Substitutions in a nanobody against a WLM domain-containing protein

Target sequence: MNIRYEGRELQVVFEGRTNRSRPRSVRNEPLQTRLRQALGRVAPNVEAYEVVVSAWLPGDHPPGHQGGYCQYSNRTLHLEDVDDPKDAIVWNRLIETALHEMAHLIHGPSNDPHGHTWIHICARLLAIAHQNQVYNYQLAQQHDMAGSDAYRSHLMEQVETLVSDTSLPTITNQMI

Starting nanobody: EVQLVESGGGLVQAGGSLRLSCVASGIDISDYSLAWYRQPPGNERDWVATIYDSSTYYADSVKGRFTVSRDNAKNTLYLQMNSLEPEDTATYYCWDNYNFIWGQGTLVTVSS

The target comes from FCB group bacteria, and the sequence may be just one domain of the protein. The site includes a loop from Asp84 to Asp87, helical Arg34, Arg41, Ala88, Ile89 and Trp91, and a stretch from Asn132 to His143. Nanobody positions are numbered sequentially, without an antibody numbering scheme. Every structure here, and every gain, loss or tie, is a computed estimate rather than a measurement.

Each candidate is built on the running best and compared with it. Substitutions are always in the nanobody.

1. Tyr98→Arg in CDR3 is predicted to destabilize the complex severely. The tyrosine packs against target Arg34 and Lys86, and its backbone hydrogen-bonds to Arg34. With arginine there is no reliable pose, plausibly because it puts a positive charge between two others.

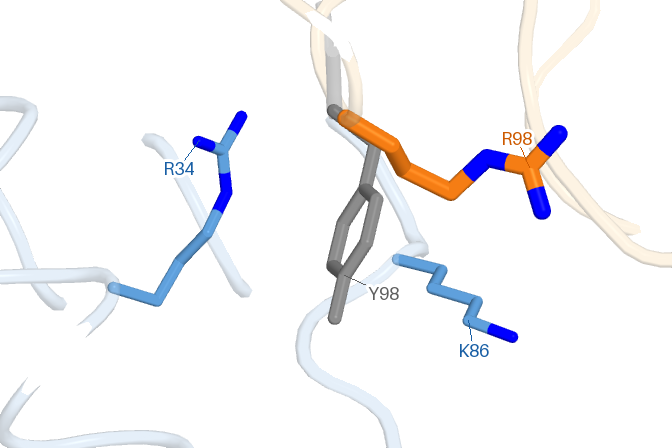
Tyr98→Arg overlaid on the earlier pose near Arg34 and Lys86, with the old side chain gray, the new one orange and target residues blue. Here and below, any dashes link polar atoms that lie close in one sampled model; the text counts only contacts that most of the models share.

2. Phe100→His, also in CDR3, is predicted to be tolerated, with essentially no change. Phenylalanine touches target Arg34, Ala38 and Arg41, while the smaller, more polar ring keeps only Arg41. The other contacts apparently add little, and the starting design remains the running best.

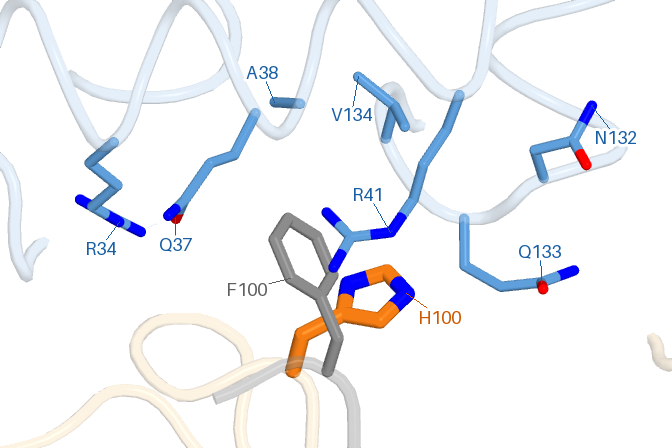
Phe100→His with target Arg34, Ala38 and Arg41.

3. Phe100→Trp gives a better predicted binder. The indole keeps target Arg41 and trades Arg34 and Ala38 for Gln133 and Val134, while nanobody Trp95 loosens its contact with Gln133. The larger ring probably helps by spanning two parts of the site. Trp100 is carried forward.

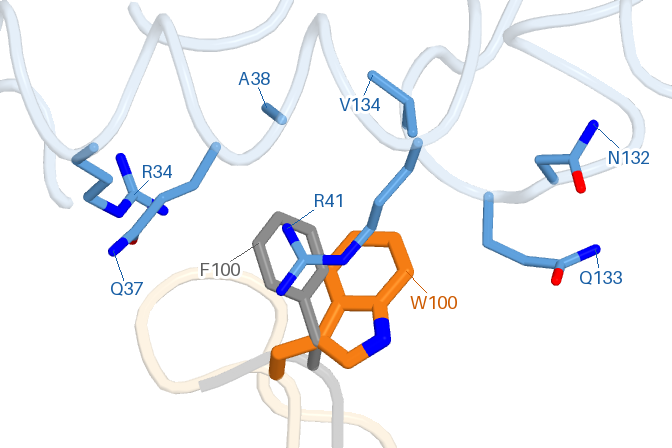
Phe100→Trp with target Arg34, Ala38, Arg41, Gln133 and Val134.

4. Asn99→Asp in CDR3 is predicted to destabilize the complex. The asparagine has no consistent target contact, and aspartate only grazes Arg34 despite its complementary charge. Nanobody Trp100 exchanges Gln133 for Arg34 and Gln37, and Trp95 regains Gln133. In CDR1, Tyr32 loses its packing on target Lys86 and Ser33 loses a backbone hydrogen bond to it, which may account for the cost.

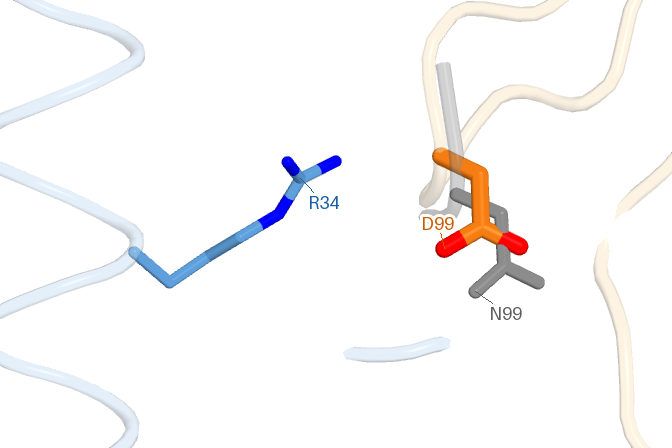
Asn99→Asp beside target Arg34.

5. Tyr52→His with Tyr57→Val, both in CDR2, makes a much poorer predicted binder. Tyr52 hydrogen-bonds to target Asp84 and packs on Asp84, Lys86 and Asp87; histidine touches only Asp87 and Ile89. Valine keeps Tyr57's contacts with Leu139 and His143 but swaps Ile89 for Gln142. Nanobody Ser33 also loses its hydrogen bond to the Lys86 backbone. A weaker hold on that loop is a reasonable explanation, though neither substitution can be blamed alone.

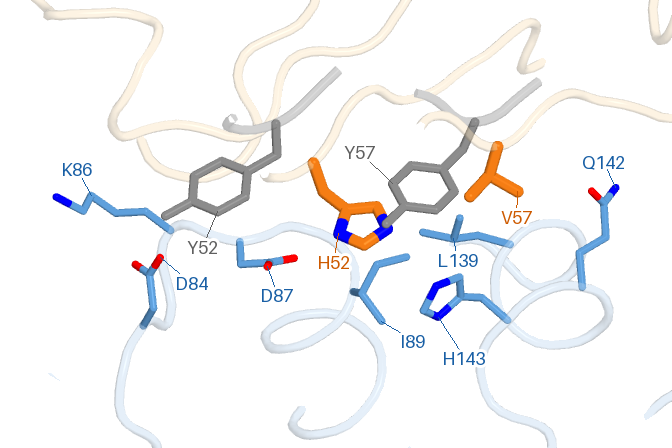
Tyr52→His and Tyr57→Val with target Asp84, Lys86, Asp87, Ile89, Leu139 and His143.

6. Trp95→His in CDR3 is predicted to be advantageous. Either ring merely brushes target Gln133, and the changes appear elsewhere in the nanobody. Framework Arg45 now packs on Gln133, Tyr98 and Asn99 each gain a hydrogen bond to target Arg34, and Trp47 gives up a contact with Gln142. Perhaps the smaller ring lets its neighbors settle against the target. His95 joins Trp100 in the running best.

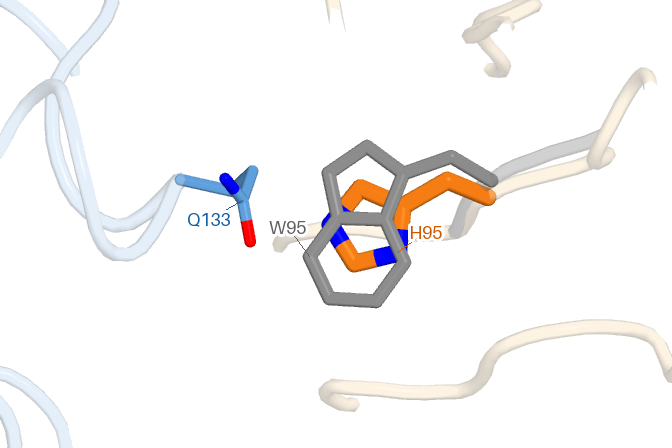
Trp95→His beside target Gln133.

7. Trp100→Tyr is predicted to be very damaging. Tyrosine keeps target Arg41 and Val134, adds Ala38 and Trp91, and even hydrogen-bonds to Trp91. However, it no longer touches Gln133, and neither does nanobody Arg45. Losing Gln133 may matter, but the contacts do not readily explain so large a drop. An added hydrogen bond is no guarantee of improvement.

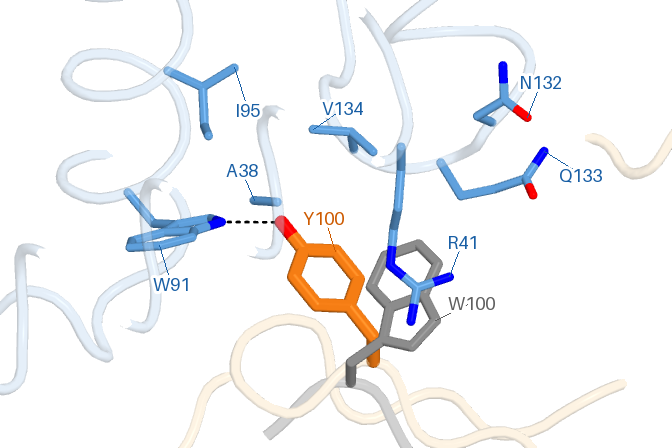
Trp100→Tyr with target Ala38, Arg41, Trp91, Gln133 and Val134.

8. With Tyr57→Ser, the nanobody is a far poorer predicted binder. The tyrosine lies against target Ile89, Leu139 and His143, and the serine variant cannot be placed with confidence. Serine retains a hydroxyl but presumably offers too little surface to cover this largely hydrophobic patch.

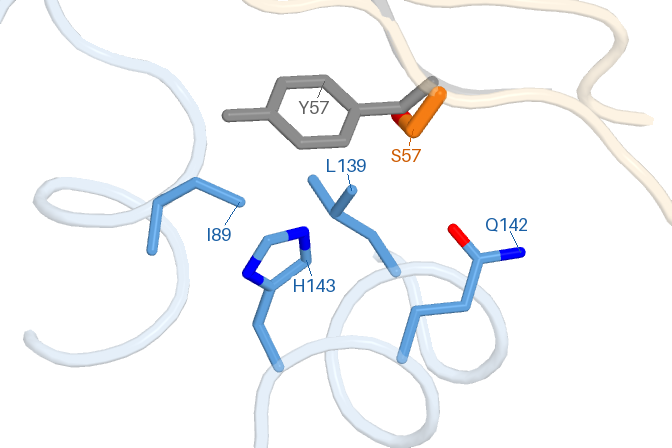
Tyr57→Ser overlaid on the earlier pose near target Ile89, Leu139 and His143.

9. Asp31→Asn in CDR1 is predicted to destabilize the complex sharply. The aspartate has only a marginal contact with target Lys86, yet replacing it leaves no dependable pose. Its negative charge could help at longer range, but the contacts alone do not explain the result.

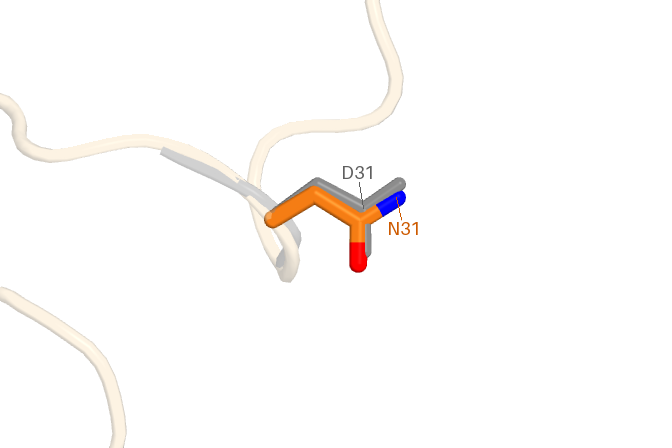
Asp31→Asn overlaid on the earlier pose, with no target residue close enough to be drawn.

10. Tyr98→Lys is predicted to do major damage. In the running best, Tyr98 packs on target Arg34, Pro85 and Lys86, and hydrogen-bonds to Arg34 through both backbone and side chain. Lysine yields no trustworthy pose. Like arginine, it removes the ring and brings positive charge into basic surroundings.

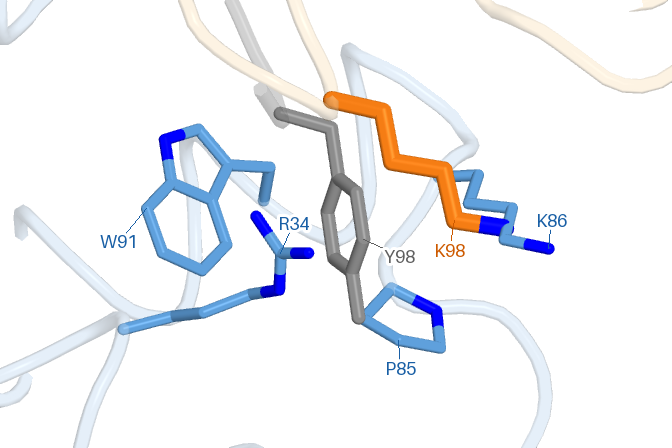
Tyr98→Lys overlaid on the earlier pose near target Arg34, Pro85, Lys86 and Trp91.

11. Tyr98→Trp produces a much poorer predicted binder. The binding mode is again uncertain, so charge cannot be the whole story at this position. The indole may fit badly in the space tyrosine occupies between target Arg34, Pro85 and Lys86, and it lacks the hydroxyl.

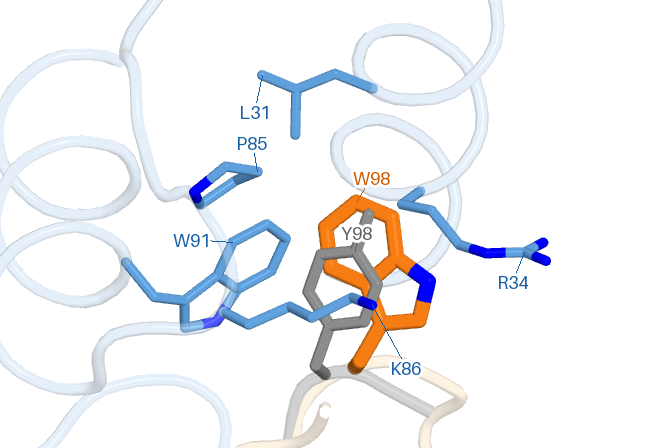
Tyr98→Trp with target Leu31, Arg34, Pro85, Lys86 and Trp91.

12. Tyr98→Phe is predicted to be strongly destabilizing. Only the hydroxyl is removed, yet no convincing pose emerges. That group can hydrogen-bond to target Arg34 and is missing from all the replacements tried, which suggests the position needs tyrosine's particular combination of ring and polar tip.

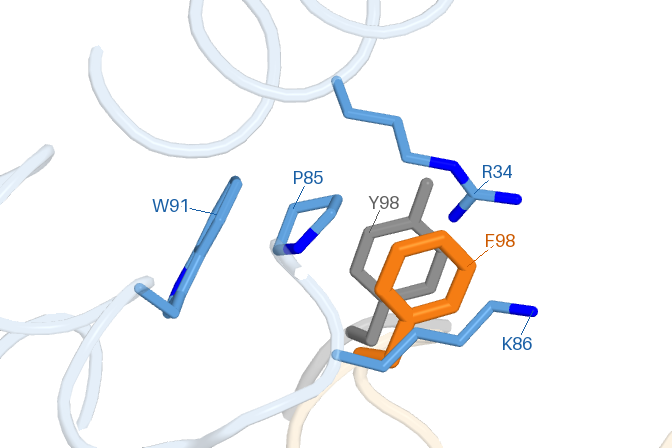
Tyr98→Phe overlaid on the earlier pose near target Arg34, Pro85, Lys86 and Trp91.

13. Together, Tyr52→Lys and Trp100→His are predicted to be highly damaging. They remove the tyrosine bonded to target Asp84 and the indole spanning Arg41, Gln133 and Val134, and the resulting pose is unreliable. Histidine's earlier tie was with phenylalanine, not tryptophan, so either substitution could contribute.

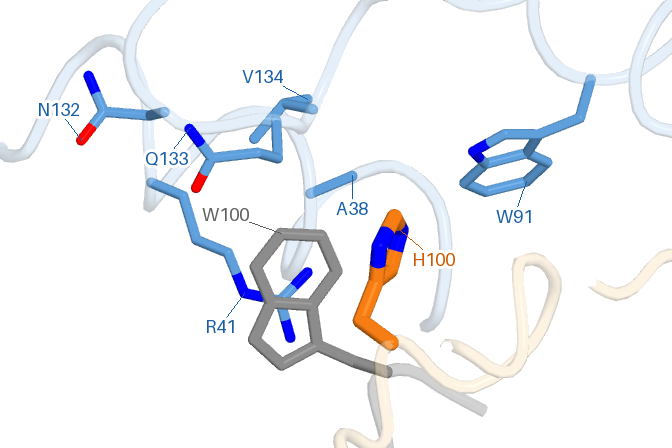
Trp100→His overlaid on the earlier pose near target Arg41, Gln133 and Val134.

14. Combining Tyr32→Arg in CDR1 with Tyr98→Phe gives a far poorer predicted binder. Both tyrosines pack on target Lys86, and without them the model finds no credible arrangement. Arginine might repel that lysine, but Phe98 is already very costly alone, so this says little about position 32.

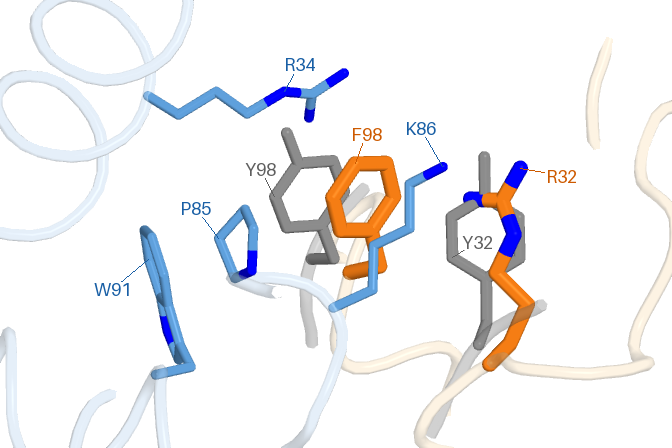
Tyr32→Arg and Tyr98→Phe overlaid on the earlier pose near target Arg34, Pro85, Lys86 and Trp91.

15. Tyr57→His is predicted to destabilize the complex greatly. Histidine still touches target Ile89 and Leu139 but loses His143. Across the interface, nanobody Arg45 and Trp100 lose Gln133, Trp100 picks up Gln37 and Ala38, and Tyr98 loses a hydrogen bond to Arg34. Taken with the serine and valine candidates, this suggests that a large ring covering the whole patch helps keep the nanobody seated.

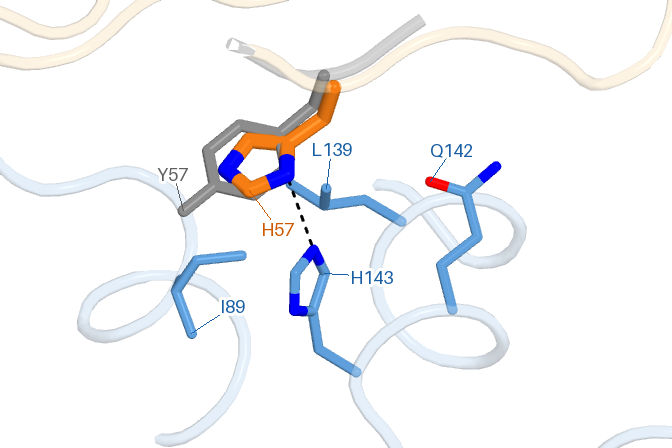
Tyr57→His with target Ile89, Leu139, Gln142 and His143.

16. Tyr32→Glu in CDR1 with Asn97→Leu in CDR3 is predicted to stabilize the complex. Glutamate preserves the packing on target Lys86 and adds a salt bridge to it. Asn97 only skims Ala88 and Trp91, whereas leucine packs on Ala88. Nanobody Ser33 loses its backbone-to-backbone hydrogen bond with Lys86, and Tyr98 its side-chain bond to Arg34, so that bond cannot be Tyr98's only value. Charge pairing and nonpolar packing are both plausible gains, but their shares cannot be separated. Both substitutions are kept.

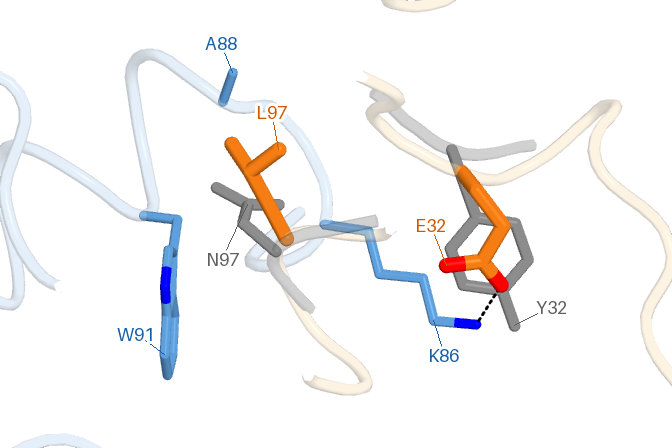
Tyr32→Glu and Asn97→Leu with target Lys86, Ala88 and Trp91.

The best design overall carries Tyr32→Glu, Trp95→His, Asn97→Leu and Phe100→Trp. It is a far better predicted binder than the starting nanobody, and its interface is modelled with confidence.

Final nanobody: EVQLVESGGGLVQAGGSLRLSCVASGIDISDESLAWYRQPPGNERDWVATIYDSSTYYADSVKGRFTVSRDNAKNTLYLQMNSLEPEDTATYYCHDLYNWIWGQGTLVTVSS

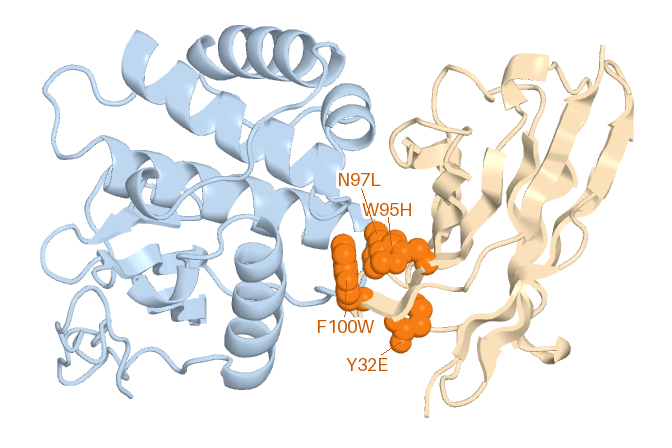
The whole final complex, with the target pale blue, the nanobody pale orange and side chains that differ from the start as orange spheres.

For this target, the predictions favor an interface carried by aromatic nanobody residues: Tyr98 between target Arg34 and Lys86, Tyr57 across Ile89, Leu139 and His143, and Trp100 reaching from Arg41 to Gln133 and Val134. Tyr52 against Asp84 also looks worth keeping, although it is only ever replaced alongside another residue.

Around these, the models prefer aspartate at 31, histidine over tryptophan at 95, and neutral asparagine at 99. As a pair, they also favor an acidic residue at 32 facing target Lys86 and a nonpolar one at 97 against Ala88. Ser33 bonds to the target backbone, while framework Tyr37, Arg45 and Trp102 meet Gln133 and Trp47 covers Asn136, Gln138 and Leu139, though none of these is varied.

The predictions argue against positive charge at 98, smaller side chains at 57, and treating aromatics as interchangeable: even Tyr98→Phe and Trp100→Tyr carry large computed penalties.